# Fitting a minibinder to cysteine dioxygenase

The binder covers a patch of a gammaproteobacterial cysteine dioxygenase where several strands meet a helix and nearby loops. This surface mixes hydrophobic side chains, charged groups and exposed backbone.

Target sequence: MAINALEQCIAELCEYWSGLNSDTIIRCRTALAGLANTSGSEGWLVELHKKREATSELYRDPERGFILLAHVEPQGLYRNPHNHGKGWVFYALQHGQVEMSTYGQVRVEGGGEQLVSRGSYTMHPGDCSAFLPGDIHDTRCISDYSLMFRLTSCDFSEEKRQGRLQQFESC

Starting binder, a helical protein of 68 residues: MTTEERIKAAFDRLMAAKTEKTAERRHLAIYKLLRDGLYTGQITMGEKQAIDAEVEESATAWKKMMAQ

Predicted starting complex, target first:
Amino acid sequence: MAINALEQCIAELCEYWSGLNSDTIIRCRTALAGLANTSGSEGWLVELHKKREATSELYRDPERGFILLAHVEPQGLYRNPHNHGKGWVFYALQHGQVEMSTYGQVRVEGGGEQLVSRGSYTMHPGDCSAFLPGDIHDTRCISDYSLMFRLTSCDFSEEKRQGRLQQFESC
Amino acid sequence: MTTEERIKAAFDRLMAAKTEKTAERRHLAIYKLLRDGLYTGQITMGEKQAIDAEVEESATAWKKMMAQ
């Protein structure tokens, strides 16, 4: 039985996942970039483009803890700068164009903190970016729509419930 | 140049910035260098996180310097 690209990616992720370390980041990023380069003819991918559900869960690994998701976002959708609590995440773009920015925090006189842009770049199909714990980033869909695979180290709903997720206003 | 040498040079350029726009651009250059280093195995995740902390300190120092 031939393994489709999604099944192949999941198998690679399961093999490479060993927690938060350089080897996992390098290997899982490569696997997800491969998934993002999948041709549009596979049935599971055709269905994602057809249905355009905002979020689809593709795989959940209860032992290792990671979750693979697909997100479809409409043109102009902006997600404010945010972190992922104790979690870390990969974003791999399958379709469209997404502007991606990351930020640092600096303390200013008066005791406040200010976001400072670390950079803004456009993701194209096949690109994969990783955000480590504490990394702050935003996203903006700049094409007619985008399809983004997201690999999370844990369930971010739980991070939100525990109050560890932070969201920031735009700079 | 080695990755280490490029990082050192990028920090020097950040601290030499005369405007906030220039400092932001040079901050971006450091981020890209660290990200690319991590993705290619030139630096480890731990090294990137430590250098990220150094960048935050440098950006803070630059802002203090320019506020005077």

Each candidate makes one mutation in the template, the best binder so far, and is compared with it. Mutated positions always belong to the binder. All structures and outcomes here are computed predictions, with no experiment behind them.

## 1. K48Q

Problem: K48, in helix 3, only grazes target L132 and D135. What does neutral glutamine do here?

Solution: The candidate is far inferior by the score, and its position on the target becomes uncertain. Lysine's charge may complement acidic D135, though such faint contacts hardly explain so large a loss.

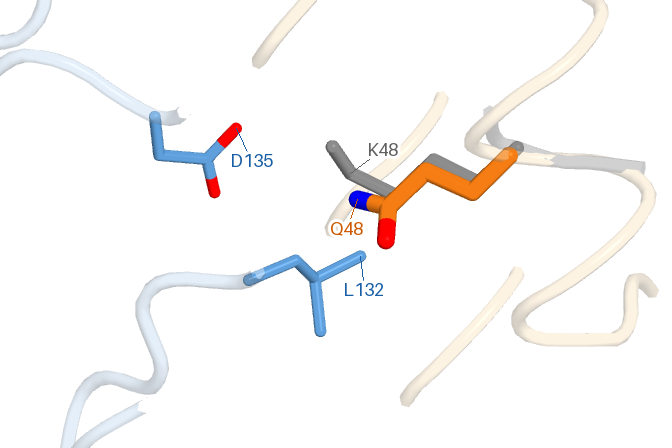
K48Q overlaid on the template's pose near target L132 and D135, with the old side chain gray, the new one orange and target residues blue. Each close-up shows one of several predicted models, with close polar atoms joined by dashes; the text counts only contacts that most of the models share.

## 2. E56H

Problem: E56, in helix 3, rests against target G104 and forms a salt bridge with target R118. How does histidine compare?

Solution: Predicted binding is about the same, so the template stays. Histidine touches both residues and hydrogen-bonds to R118, while binder L28 gains a backbone hydrogen bond to that arginine. These may offset the lost salt bridge.

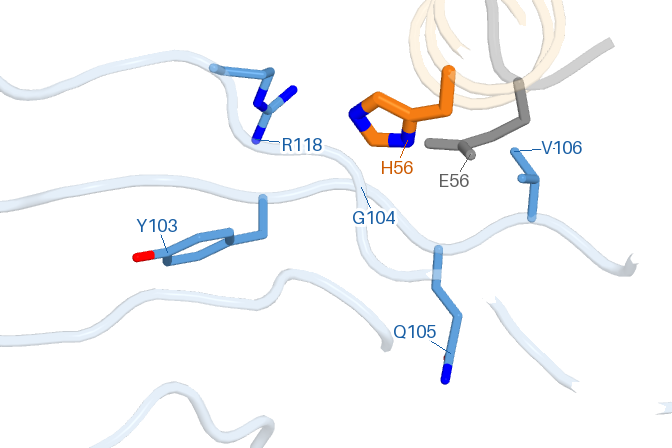
E56H with target Y103, G104, Q105, V106 and R118.

## 3. G46Q

Problem: G46, in helix 3, has no lasting contact with the target. What follows from giving it a glutamine side chain?

Solution: The candidate is superior by the score and becomes the template. Q46 makes no steady contact either, but binder H27 gains a hydrogen bond to the backbone of target S117, and binder L28 meets target S120. Glutamine favors helices more than glycine does, so the benefit may be a steadier helix.

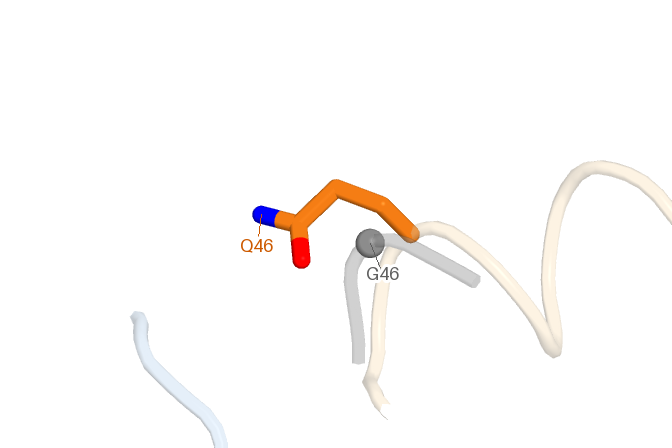
G46Q, with no target residue close enough to draw.

## 4. I51Y

Problem: I51, also in helix 3, makes no steady target contact. How does a tyrosine fare?

Solution: It is predicted to bind far more weakly. Y51 does not engage the target, yet the binder shifts, and its H27 loses hold of target S117 and R118. The larger ring may disturb the binder's own packing.

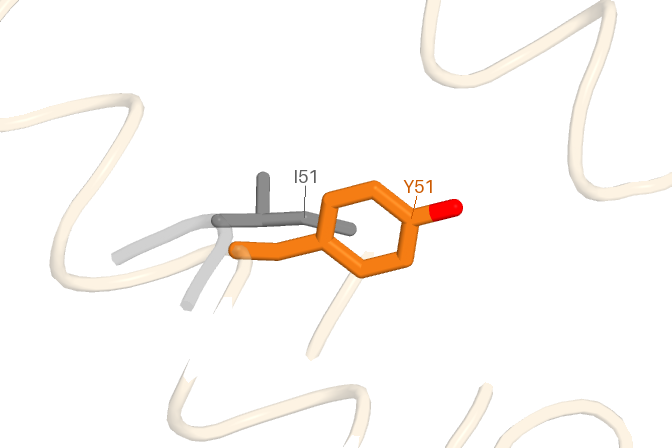
I51Y, with no target residue within drawing range.

## 5. H27Y

Problem: H27, in helix 2, lies against target R118 and hydrogen-bonds to the backbone of target S117. What happens with tyrosine's ring?

Solution: By the score, this candidate is inferior. Y27 merely brushes target V116, S117 and R118, and binder L38 parts from target I25. Tyrosine probably cannot place its hydroxyl where the backbone hydrogen bond requires it.

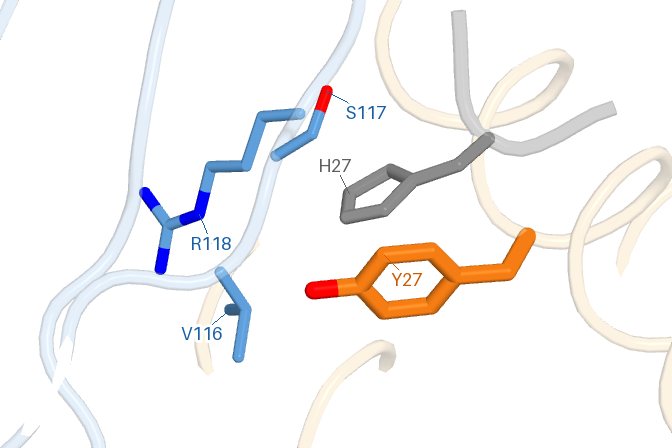
H27Y beside target V116, S117 and R118.

## 6. E56K

Problem: E56 now touches target G104 and V116 and pairs with target R118. What does reversing its charge do?

Solution: Binding is predicted to be much weaker. K56 leaves R118 for target Q105 and a salt bridge with target E113, but lies near positive target R107. The hydrogen bond to target S117 also disappears. A positive charge seems poorly suited to this arginine-bearing area.

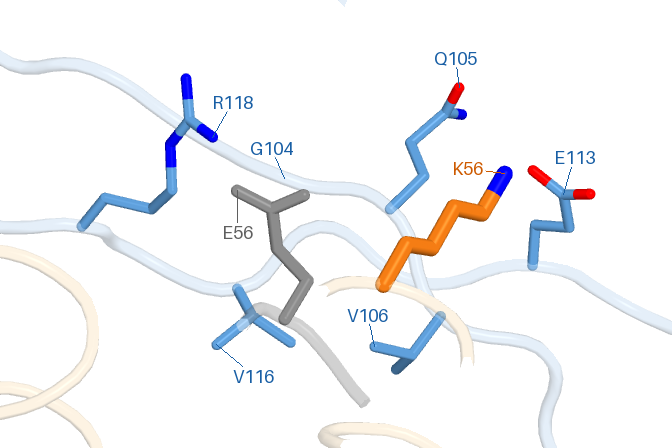
E56K among target G104, Q105, V106, E113, V116 and R118.

## 7. Y39N

Problem: Y39, in helix 2, sits against target R29 and A130 and hydrogen-bonds to the latter's backbone. How does the smaller, polar asparagine compare?

Solution: It is far inferior by the score. N39 still contacts R29 and bonds to A130, but no longer packs against that alanine, and contacts along helix 2 rearrange. Hydrogen bonding apparently cannot replace the ring's broad surface.

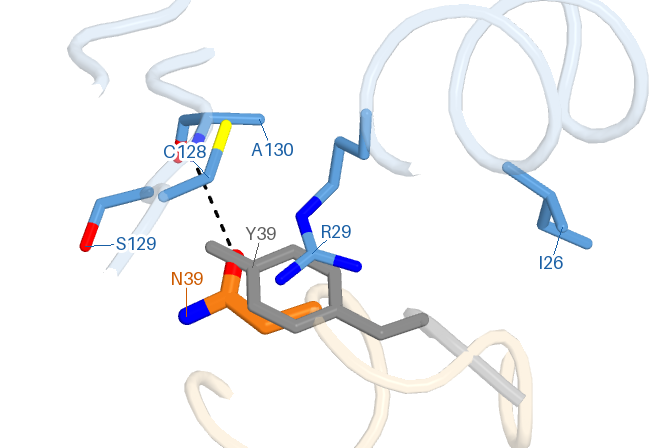
Y39N with target I26, R29, C128, S129 and A130.

## 8. Y31Q

Problem: Y31, in helix 2, lies against target T102 and R118. What is the effect of a flexible glutamine?

Solution: The candidate is predicted to bind far more weakly, and no reliable placement emerges. Aromatic rings pack well against arginine, and glutamine probably offers too little flat surface.

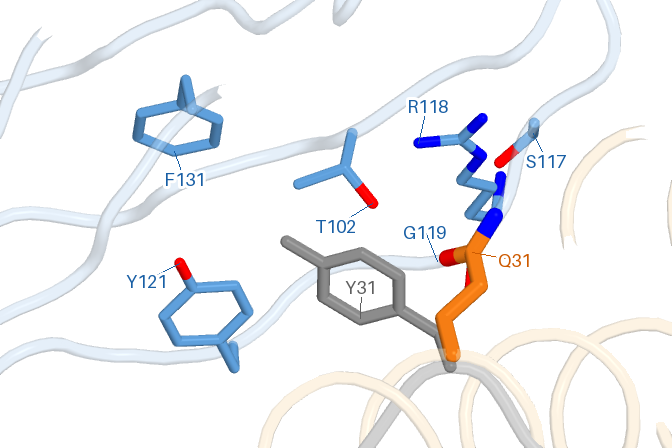
Y31Q overlaid on the template's pose, with target residues including T102, R118, Y121 and F131.

## 9. Y31L

Problem: Hydrophobic leucine replaces the same Y31, beside target T102 and R118. What results?

Solution: This candidate is also far inferior by the score, with no dependable model of the complex. Since both polar and hydrophobic replacements fall short, tyrosine's shape or reach likely matters.

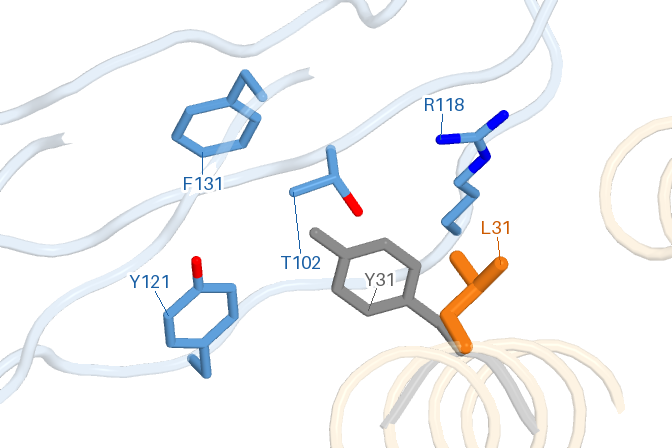
Y31L overlaid on the template's pose near target T102, R118, Y121 and F131.

## 10. M45Y

Problem: M45, in helix 3, touches target L20, I25 and L132, and its backbone hydrogen-bonds to target S22. How does tyrosine fare on this hydrophobic patch?

Solution: It is predicted to bind more weakly. Y45 keeps those contacts, but binder Q49 leaves L132 and the hydrogen bond to target S117 is lost. The bulky ring may nudge the rest of the interface out of place.

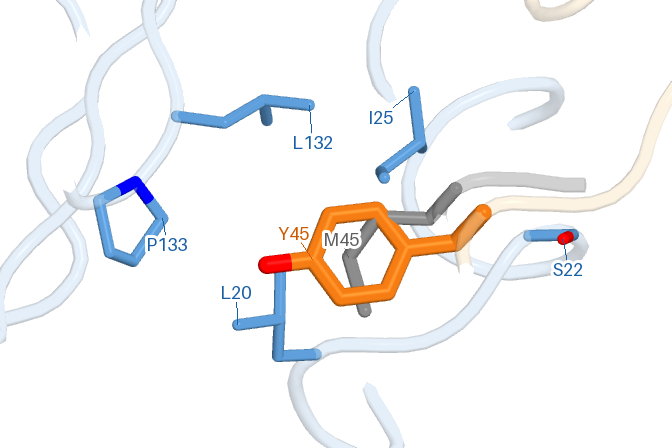
M45Y with target L20, S22, I25, L132 and P133.

## 11. Y39I

Problem: Y39 offers a ring and a hydroxyl near target R29 and A130. What happens with branched, nonpolar isoleucine?

Solution: The result is far inferior by the score, and the binder cannot be placed with confidence. Hydrophobicity alone appears insufficient here.

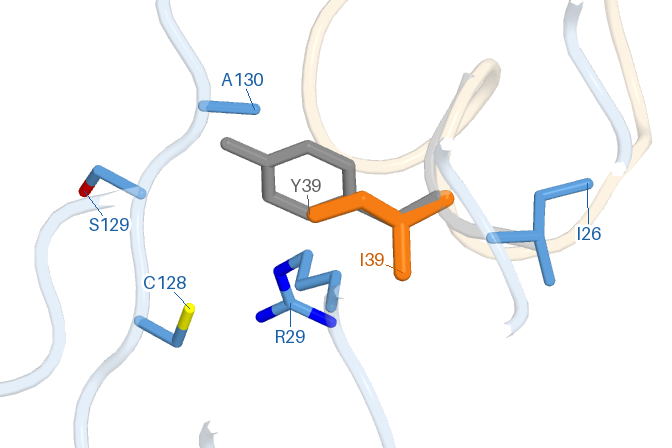
Y39I overlaid on the template's pose near target I26, R29, C128, S129 and A130.

## 12. H27K

Problem: H27 bonds to the backbone of target S117 and leans on target R118. What does lysine do in its place?

Solution: The candidate is predicted to bind more tightly, so H27K joins G46Q in the template. K27 keeps the S117 bond without packing against R118. Binder Y39 reaches target S129, and binder K48 no longer sits close to the like-charged R118. A flexible hydrogen-bond donor may let the binder settle more comfortably.

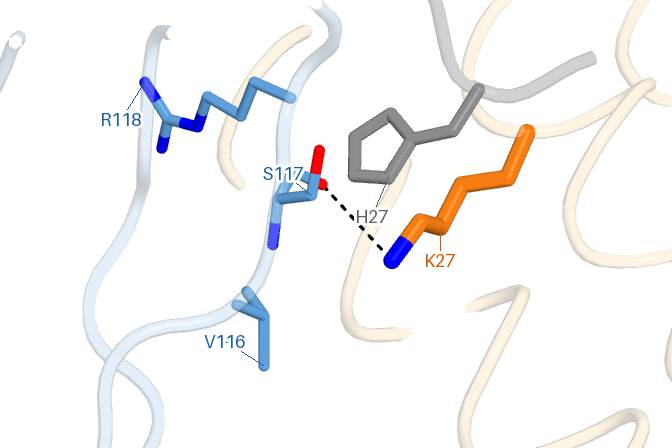
H27K beside target V116, S117 and R118.

## 13. Y39W

Problem: Y39 now touches target R29, S129 and A130, still bonding to the A130 backbone. How does the larger tryptophan compare?

Solution: It is inferior by the score. W39 keeps the packing and extends it to target I25, F90 and C128, but loses the hydrogen bond. The loss is milder than with asparagine or isoleucine, suggesting that an aromatic ring does much of the work and the bond adds to it.

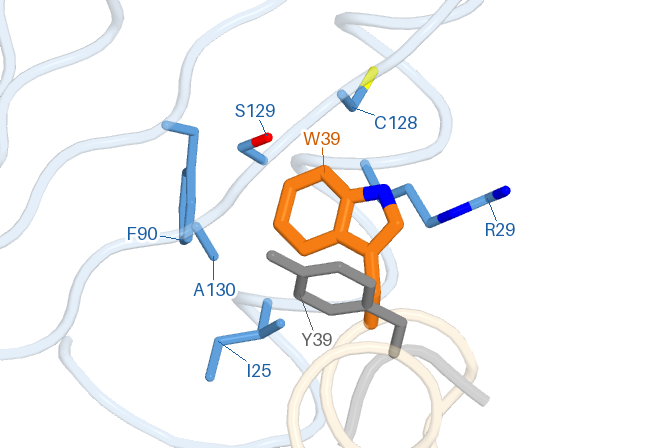
Y39W among target I25, R29, F90, C128, S129 and A130.

## 14. E56Y

Problem: In the current template, E56 touches only target V106. What does tyrosine change?

Solution: The two designs are about level by the score, and E56 stays. Y56 covers target V106 and V116, while binder K48 again approaches target R118. Added packing and charge repulsion may cancel out.

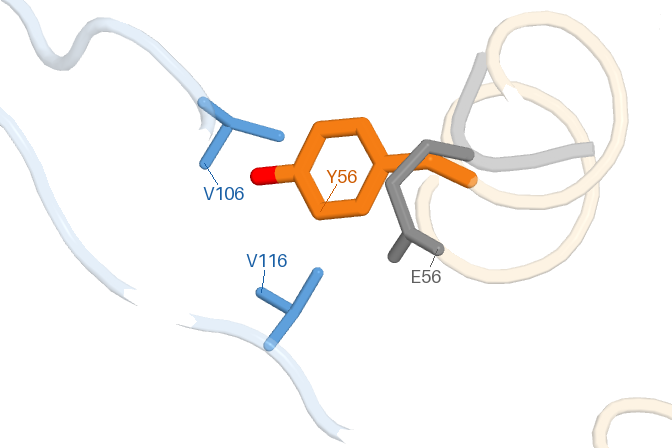
E56Y with target V106 and V116.

## 15. D52V

Problem: D52, in helix 3, now lies against target R118 and forms a salt bridge with it. What follows from using valine, which is similar in size?

Solution: The candidate is predicted to bind much more weakly, and its placement is unresolved. Valine cannot pair with arginine's charge and is also a modest helix former, so either property could contribute.

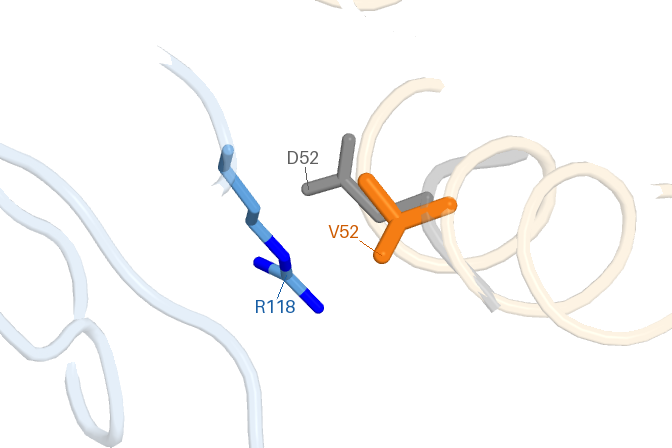
D52V overlaid on the template's pose beside target R118.

## 16. M45P

Problem: M45 meets target L20, I25 and L132, with a backbone hydrogen bond to target S22. What is the effect of proline?

Solution: This candidate is superior by the score, and M45P is carried forward. P45 touches target L20, N21 and L132, giving up I25 and the S22 bond. Binder Q46 and Q49 gain hydrogen bonds to the backbones of target L20 and P133, respectively, and binder K48 settles against L132. Proline often suits the start of a helix, and its compact ring may let these neighbors approach the target's loops.

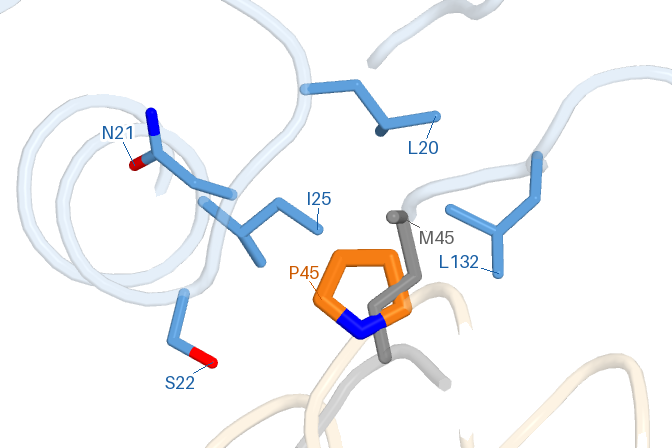
M45P with target L20, N21, S22, I25 and L132.

## 17. Y39A

Problem: Y39 retains its contacts with target R29, S129 and A130. How does small, helix-favoring alanine fare?

Solution: Predicted binding is far weaker, and no trustworthy arrangement of the complex appears. A methyl group presumably cannot span the space that tyrosine fills.

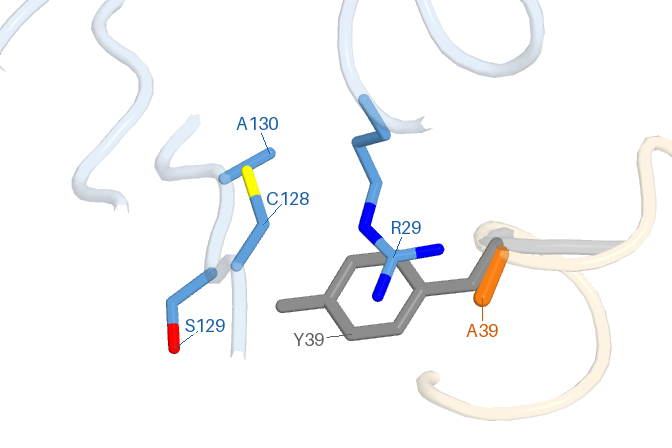
Y39A overlaid on the template's pose near target R29, C128, S129 and A130.

## 18. E4K

Problem: E4, in helix 1, has no persistent target contact. What does a charge reversal do here?

Solution: The candidate is essentially tied by the score and is not adopted. K4 also stays clear of the target, which probably explains the indifference.

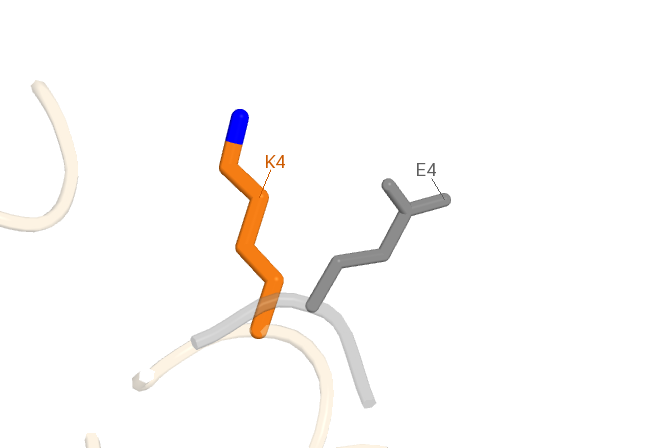
E4K, with no target residue near enough to show.

## 19. Y39G

Problem: Glycine replaces Y39, the partner of target R29, S129 and A130. How does the binder respond?

Solution: It is far inferior by the score. G39 makes no lasting target contact, and binder Q46 loses its bond to target L20. The missing side chain is the likely cause, perhaps compounded by a more flexible backbone.

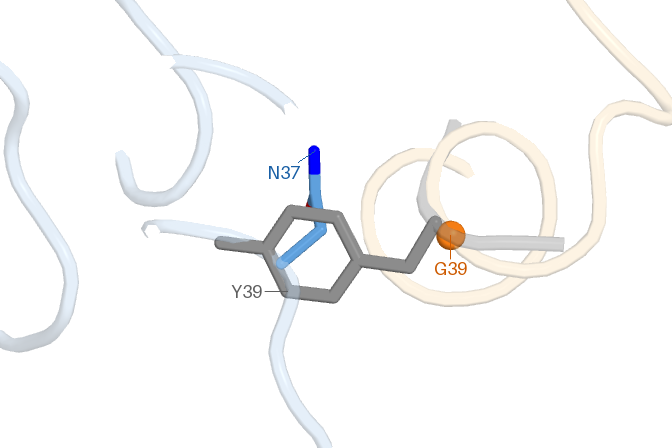
Y39G near target N37, with the template overlaid on the candidate's pose.

## What this target wants

The best design carries H27K/M45P/G46Q. It is far superior to the starting binder by the score, and its interface is modelled with confidence.

Final sequence: MTTEERIKAAFDRLMAAKTEKTAERRKLAIYKLLRDGLYTGQITPQEKQAIDAEVEESATAWKKMMAQ

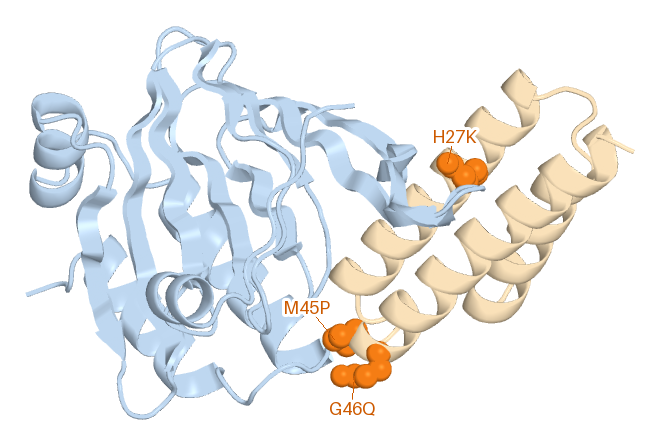
The whole final complex, with the target pale blue, the binder pale orange and the H27K/M45P/G46Q side chains as orange spheres.

On binder helix 2, the predictions favor tyrosine at both 31 and 39. Y31 lies against target R118, while Y39 combines aromatic packing on target R29, S129 and A130 with a hydrogen bond to the A130 backbone. Every replacement tried at either position is inferior, tryptophan at 39 least so. Position 27 favors a donor that reaches the backbone of target S117, with lysine ahead of histidine and tyrosine behind it. Binder L28 and L38 add packing, though neither is varied.

On helix 3, the predictions favor compact proline at 45 against target L20 and L132, with binder Q46 and Q49 bonding to the target's loop backbones. They also favor keeping lysine at 48 and aspartate at 52, the latter paired with target R118. Position 56 accepts glutamate, histidine or tyrosine, but lysine there is best avoided. So is a bulky tyrosine at 45, or at 51, where a mutation can sharply weaken predicted binding without any steady contact with the target.